Mutating a nanobody against the growth inhibitor PemK

The target is the growth inhibitor PemK from Bacteroidota.

Target sequence: MEMNKGDIVLIPFPFTDLSGNKLRPAVILFSKESDIMVCFITSNMKWRDFSDIEIKKTEANGLKVDSVLKVSKIATLDKYLLVGKLGILNSSEIAEMNKILENLLKLK

Starting nanobody, numbered sequentially along the chain: AVQLQASGGGFVQPGGSLRLSCAASGFTLPPVGAGWFRQAPGKEREFVSAINWDTGNTYYADSVKGRFTISRDNSKNTVYLQMNSLRAEDTATYYCAAVFLASRGTNEYELYWGQGTQVTVSS

Predicted structure:
């Protein structure tokens, strides 16, 4: 399965293996042969900070409810833990994500 | 409760074909997507193919592109995997999987697995 930066994918929650049945959305930041790096999406709008991006549900992104991309909540996972793809962020959302990542990585 | 019934496995010679079926029942919300995974003895489970239920978009592992075709029948809530030009390396237990939204108004999803069906490709 081809995975590109900005793709919204479903991954296990908690991220230990596929033994449970709960999945949550995440955005791909980086994909290698055996590993992916993601940041998480939550529908909890209550806990916002400067590194969060509001993501409206669209047909293209496949989300079922307006959500928050938590750019600072980064994880690296084994690629086999990917269950599927919901959609993709639009170009302005990817650009905003990139800007936040640049700031985070320079400062910490 | 959601149940997935997989069928269609068997023994076949290299170059042969099989068609797997996976029927879903016991759900209240339609599936978001469905697909197939496989696991050979001593190996980790690997992705084979998936289909987005709404758009019909299909996805394939590189190892099966051009040989396998996934499809769905909404009226039967069934996903199919047509496997052509089978090779010895395709020998595995094949599992269907489907993803359902846990409840409206959330991004919480649930993954369900069918029982495996054995596919054996040997000369």

Every structure and outcome here is a computed prediction, and none comes from a binding measurement.

1. We begin in the nanobody's CDR3 loop with L111F. Leu111 lies against the target's Leu23 and Val83, and its backbone hydrogen-bonds to that of Asn21. The modelled interface deteriorates, so we keep the starting design. Phenylalanine retains these contacts and also leans on Asn21, so nothing obvious is missing; its ring may simply fit this hydrophobic patch less well.

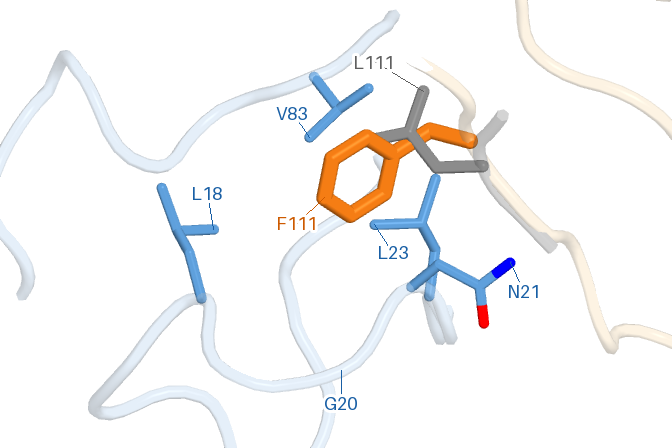
L111F near the target's Asn21, Leu23 and Val83, with the old side chain gray, the new one orange and target residues blue. The close-ups each come from a single predicted structure, whose polar contacts are dashed; the discussion ignores those that don't recur across predictions.

2. Next come L101W and N107H, both in CDR3. Leu101 touches the target's Lys64, while Asn107 rests on Pro25 and hydrogen-bonds to Ser67 and the Lys64 backbone. The result is a predicted loss. The nanobody cannot be placed reliably, leaving no new contacts to read. Either ring might crowd the site, but we cannot separate their effects.

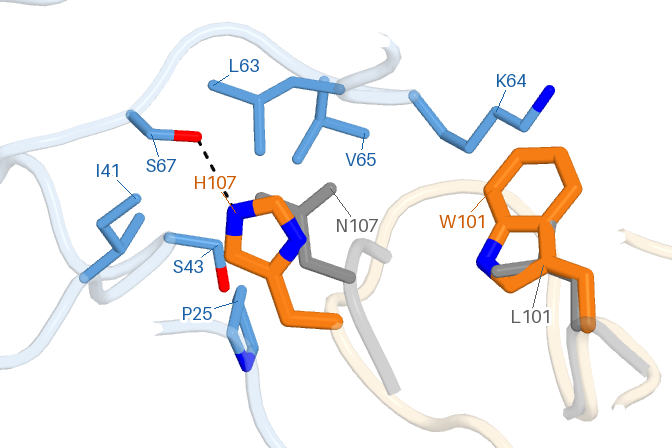
L101W and N107H with the target's Pro25, Lys64 and Ser67.

3. E108D shortens an acidic CDR3 side chain that only grazes the target's Leu23. The prediction is essentially unchanged, and Glu108 stays. Aspartate grazes the same residue, which suggests that little depends on this side chain's length.

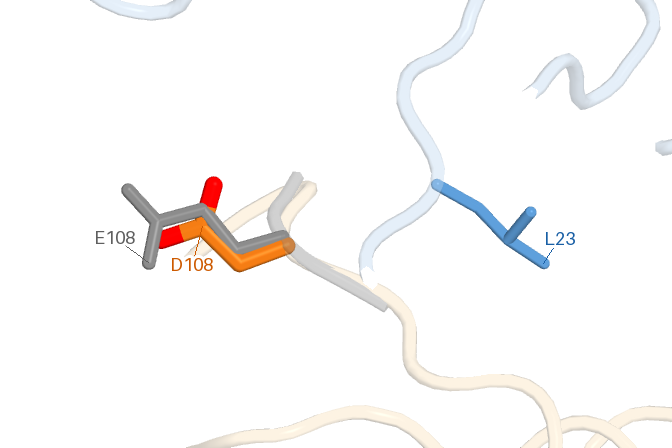
E108D beside the target's Leu23.

4. This step pairs N107F with L111F. Asn107 meets the target's Pro25, Lys64 and Ser67, and Leu111 meets Asn21, Leu23 and Val83. The modelled interface deteriorates sharply, and no trustworthy arrangement emerges. Since L111F alone costs less, Phe107 probably adds to the damage: its rigid ring cannot make the hydrogen bonds of an amide.

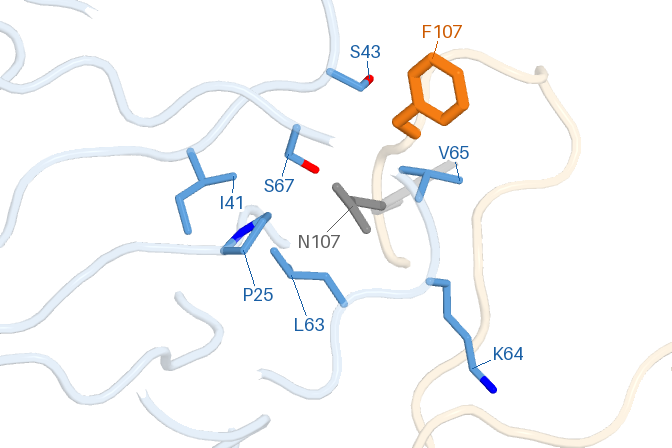
N107F among the target's Pro25, Lys64 and Ser67.

5. Now consider Y109W in CDR3. Tyr109 sits among the target's Leu10, Leu23 and Leu86, pairing its backbone with that of Leu23. The modelled interface holds level, so tyrosine remains. Tryptophan preserves all of this and reaches Pro25 and Lys64 too. The leucine patch seems to accept a larger aromatic ring without rewarding it.

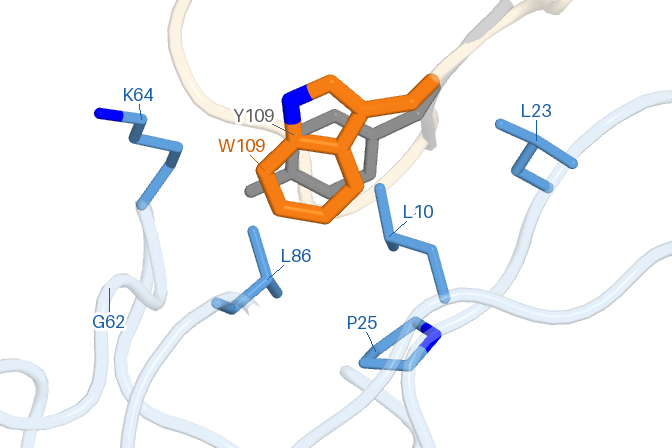
Y109W with the target's Leu10, Leu23, Pro25, Lys64 and Leu86.

6. At the same position, Y109R exchanges the ring lying on those target leucines for a long, positive side chain. A large predicted loss follows, and the model finds no dependable binding geometry. A likely reason is that hydrophobic surroundings offer a charge nothing in return for the water it must shed.

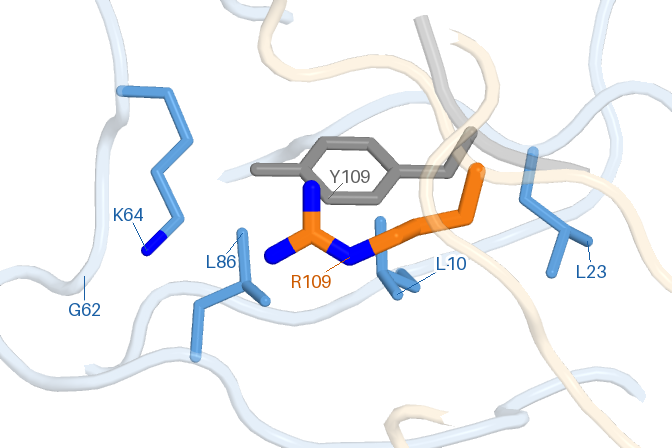
Y109R with the target's Leu10, Leu23 and Leu86.

7. Still on the starting sequence, we combine Y59Q in CDR2 with L111I. Tyr59 just brushes the target's Lys85, and Leu111 covers Leu23 and Val83 while bonding to the Asn21 backbone. The modelled interface improves greatly, making this the best design so far. Gln59 settles against Lys85, Ile111 keeps leucine's contacts and adds packing with Asn21, and the nanobody's framework Phe37 now reaches Val83. A closer fit along this stretch may explain the gain, though neither mutation can claim it alone. Both are carried forward.

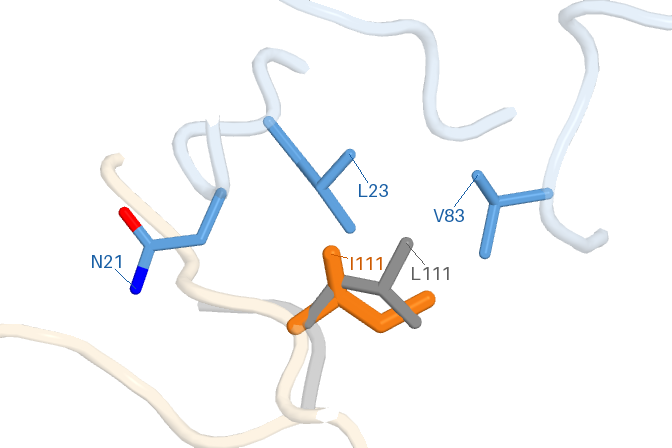
L111I against the target's Asn21, Leu23 and Val83.

8. From there we try Q59V with T106M in CDR3. Gln59 lies against the target's Lys85, whereas Thr106 skims Ser43 and Val65. The predicted loss is large. Val59 contacts the target's Met1 instead of Lys85, Met106 remains peripheral, and the nanobody's Asn107 picks up Val65. Losing glutamine's reach and polarity could matter, but the methionine may share the blame.

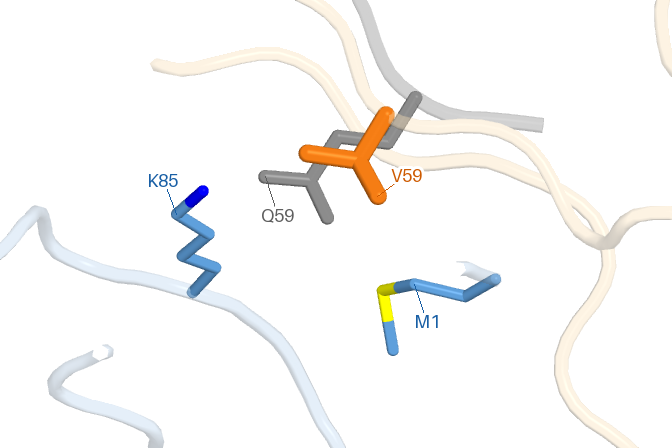
Q59V near the target's Met1 and Lys85.

9. P31L takes us to CDR1, where Pro31 has no lasting contact with the target. The prediction hardly moves, and proline is retained. Leucine also stays clear of PemK, which probably explains the indifference. Elsewhere, the nanobody's Asn107 gains contacts with the target's Leu63, Lys64 and Val65, while its Leu101 lets go of Lys64.

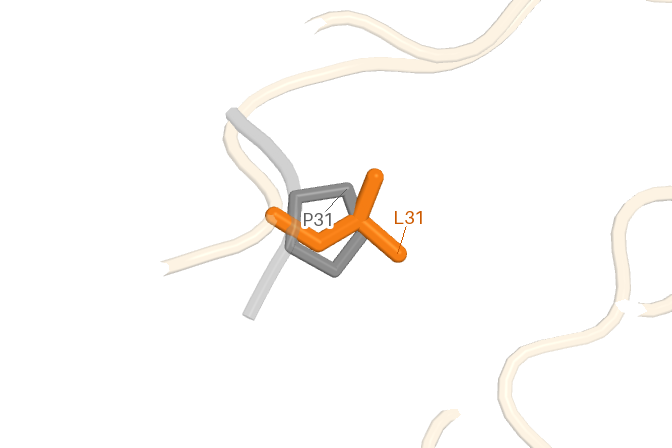
P31L, with no target residue close enough to draw.

10. With Y109E, an acid replaces the ring that now touches the target's Leu10, Leu23, Pro25 and Leu86. The modelled interface deteriorates severely, and the nanobody's placement becomes uncertain. Taken with the arginine result, this suggests that the patch resists burying a charge of either sign.

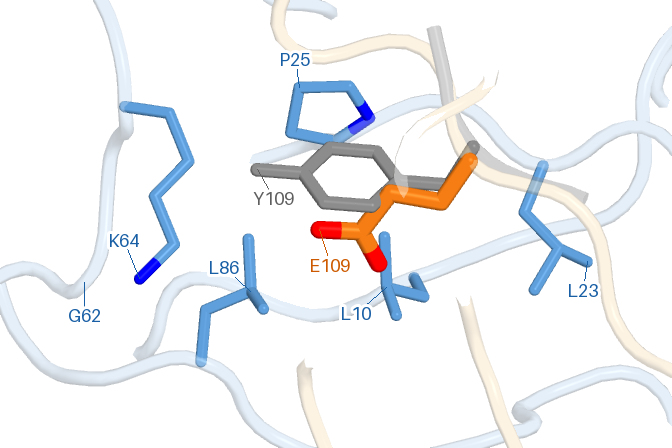
Y109E among the target's Leu10, Leu23, Pro25 and Leu86.

11. Y109T and Y112V replace two CDR3 tyrosines. Tyr109 covers the target's leucine patch and Pro25, while Tyr112 has only a glancing contact with Asn21. We get a large predicted loss. Thr109 keeps the backbone bond to Leu23 but none of the packing, and Val112 makes no stable contact. The nanobody's Glu110 also loses its salt bridge to the target's Lys22, although its Asn107 gains contacts from Leu63 to Val65. Threonine is probably too small for the patch, but this step does not isolate it.

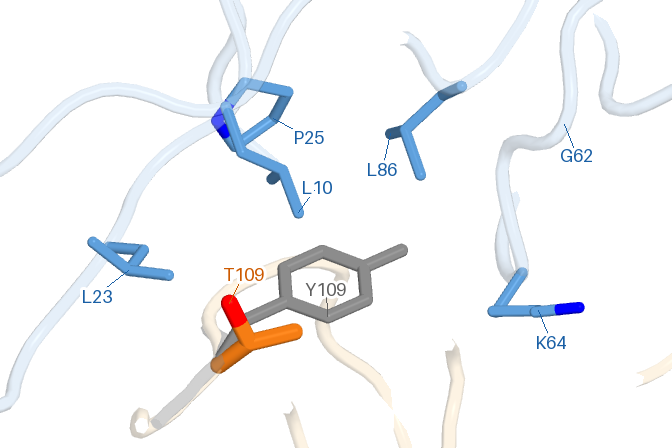
Y109T with the target's Leu10, Leu23, Pro25 and Leu86.

12. Here E110S accompanies the reversion I111L. Glu110 touches the target's Asn21 and forms a salt bridge with Lys22; Ile111 contacts Asn21, Leu23 and Val83. The modelled interface deteriorates. Ser110 scarcely reaches Asn21, and although Leu111 keeps isoleucine's contacts, the nanobody's Phe37 comes away from Val83. The missing charge pair is a plausible cause, possibly compounded by the reversion.

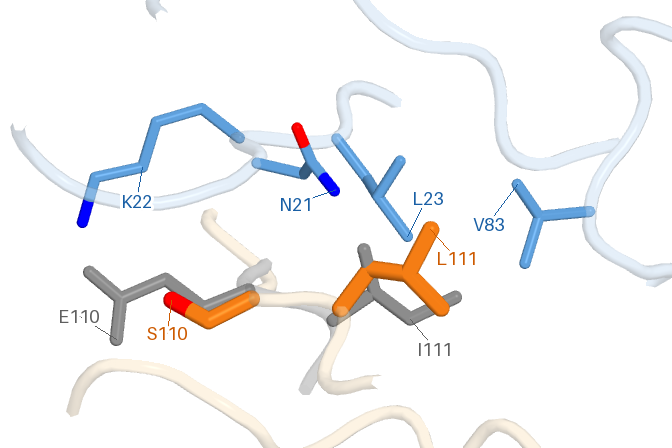
E110S and I111L beside the target's Asn21, Lys22, Leu23 and Val83.

13. Now I111L comes with N107R. Ile111 has the contacts just described, and Asn107 touches the target's Pro25 and hydrogen-bonds to Ser67. There is no clear predicted change, so neither mutation is kept. Arg107 lies on the target's Val65 instead, and Leu111 keeps the same partners. The nanobody's Val99, Glu108 and Tyr109 gain contacts with Leu10, Lys22 and the Lys64 backbone respectively, while its Glu110 leaves Asn21. These adjustments may offset the lost interactions.

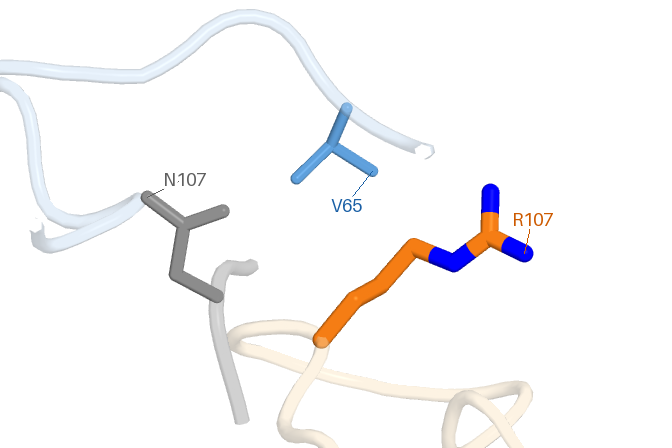
N107R near the target's Val65, with the old binder laid onto the new pose.

14. Take N107S together with Y109F. Asn107 engages the target's Pro25 and Ser67, and Tyr109 the leucine patch and Pro25. The modelled interface is about as good as before, and the best design so far stands. Ser107 keeps both partners and adds packing and a backbone hydrogen bond with the target's Ser43. Phe109 holds the patch and adds Lys64, while the nanobody's Ile111 gains a backbone bond to Asn21. Tyrosine's hydroxyl appears dispensable, at least alongside serine.

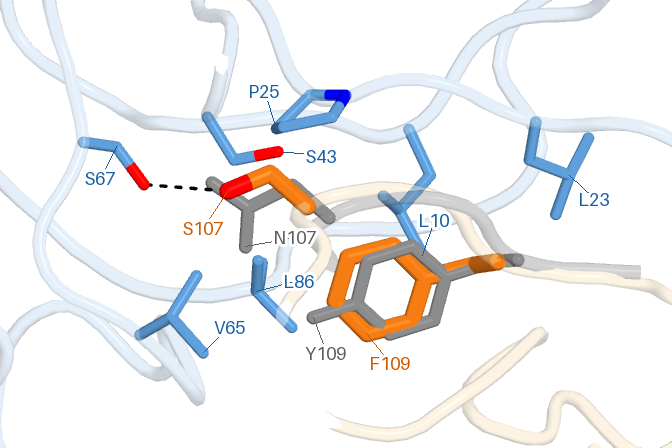
N107S and Y109F with the target's Leu10, Leu23, Pro25, Ser43, Ser67 and Leu86.

15. V99L and E110R both alter CDR3, where Val99 touches the target's Leu23 and Glu110 meets Asn21 and pairs with Lys22. This gives a predicted loss. Leu99 shifts to the target's Leu10, and Arg110 puts a positive charge beside Lys22. On the nanobody, Asp54 loses its salt bridge to Lys64 and Tyr109 its packing with Leu23, although Glu108 now pairs with Lys22, and Asn107 and Ile111 gain hydrogen bonds. Charge repulsion may be responsible, as may crowding by the larger leucine.

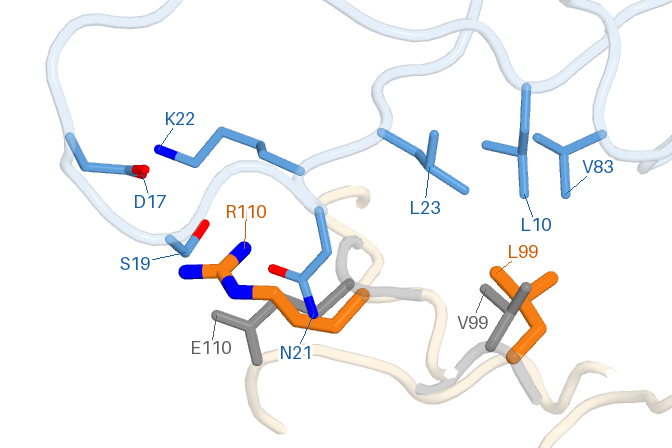
V99L and E110R near the target's Leu10, Asn21, Lys22 and Leu23.

16. Y109W returns on the current background, where Tyr109 contacts the target's Leu10, Leu23, Pro25 and Leu86. We see neither a predicted gain nor a loss, and tyrosine stays. Tryptophan makes the same contacts. The nanobody's Asn107 trades Pro25 for Lys64 and Val65, and its Asp54 loses the salt bridge. Again, either aromatic ring seems to serve.

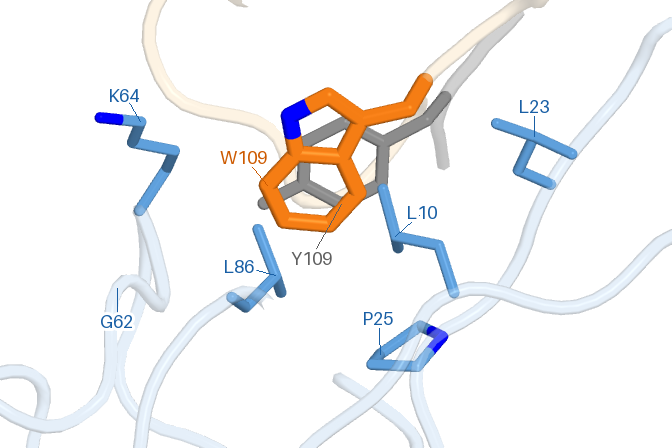
Y109W against the target's Leu10, Leu23, Pro25 and Leu86.

17. G33I adds a branched side chain in CDR1, where Gly33 makes no consistent contact with the target. The modelled interface improves, and this becomes the best design so far. Ile33 rests on the target's Gly84. The nanobody's Asn52 gains a hydrogen bond to the Leu86 backbone, while its Glu44 parts from Tyr80. Because Gly84 has no side chain, isoleucine probably fills open space above the target's backbone.

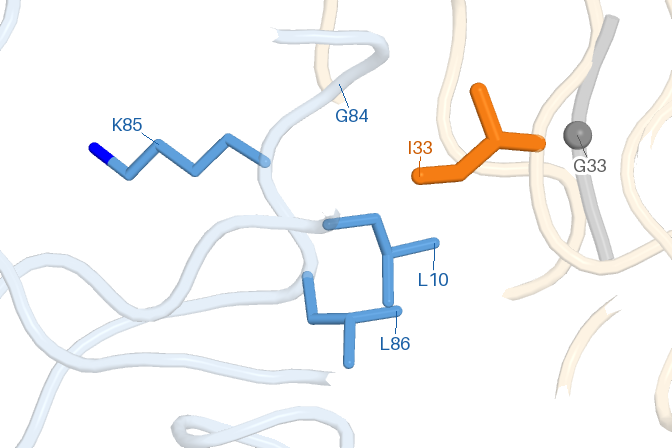
G33I beside the target's Leu10, Gly84, Lys85 and Leu86.

18. With Ile33 in place, we revisit E108D. Glu108 lightly brushes the target's Leu23 and Arg24. The prediction stays about the same, so the mutation is dropped. Asp108 does form a salt bridge with Arg24, but perhaps the pair gains little over interacting with water.

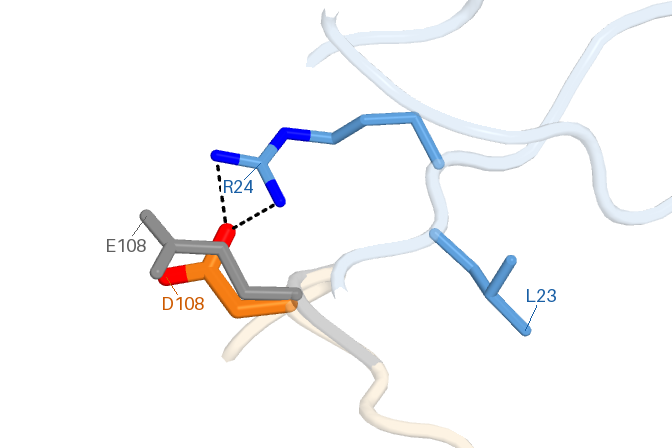
E108D near the target's Leu23 and Arg24.

The best design overall comes from step 17. It carries G33I, Y59Q and L111I and shows a large predicted gain over the start, with an interface modelled at moderate confidence.

Final sequence: AVQLQASGGGFVQPGGSLRLSCAASGFTLPPVIAGWFRQAPGKEREFVSAINWDTGNTQYADSVKGRFTISRDNSKNTVYLQMNSLRAEDTATYYCAAVFLASRGTNEYEIYWGQGTQVTVSS

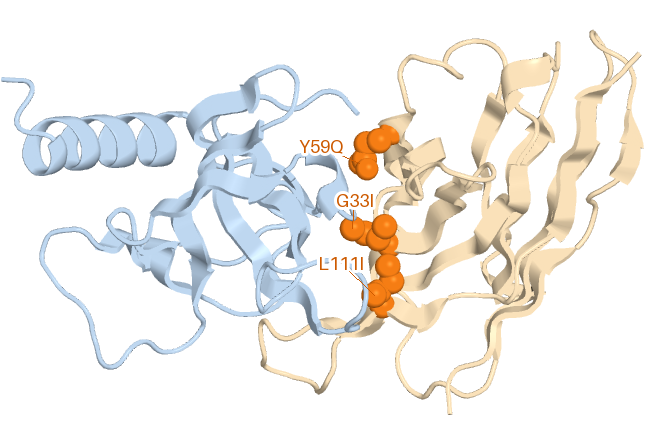
The final complex, with the target pale blue, the nanobody pale orange and side chains that differ from the start as orange spheres.

So what does PemK want from a binder? The predictions favor a CDR3 whose backbone pairs with the target's Leu23 and Asn21 through positions 109 and 111. Position 109 calls for an aromatic ring over the leucine patch: tyrosine, tryptophan or, at least alongside Ser107, phenylalanine. Next to it, the favored residues are glutamate at 110, facing the target's Lys22, and an aliphatic side chain at 111, covering Leu23 and Val83. At 107, asparagine or serine can hydrogen-bond to the target's Ser67, though arginine is tolerated in one combination.

Around this core, the predictions favor Ile33 against the target's Gly84, the only gain traced to a single mutation. Gln59, near the target's Met1 and Lys85, is favored as a pair with Ile111. The nanobody's Val99 rests on Leu23, and its Asp54 and Leu101 engage Lys64, but their separate contributions are untested.

The predictions argue against a charge at 109 and phenylalanine at 111. Paired mutations also cast doubt on a small residue at 109, rings at 101 or 107, valine at 59, and removing or reversing the charge at 110. Extra contacts alone are a poor guide, since even a new salt bridge at 108 brings no predicted gain.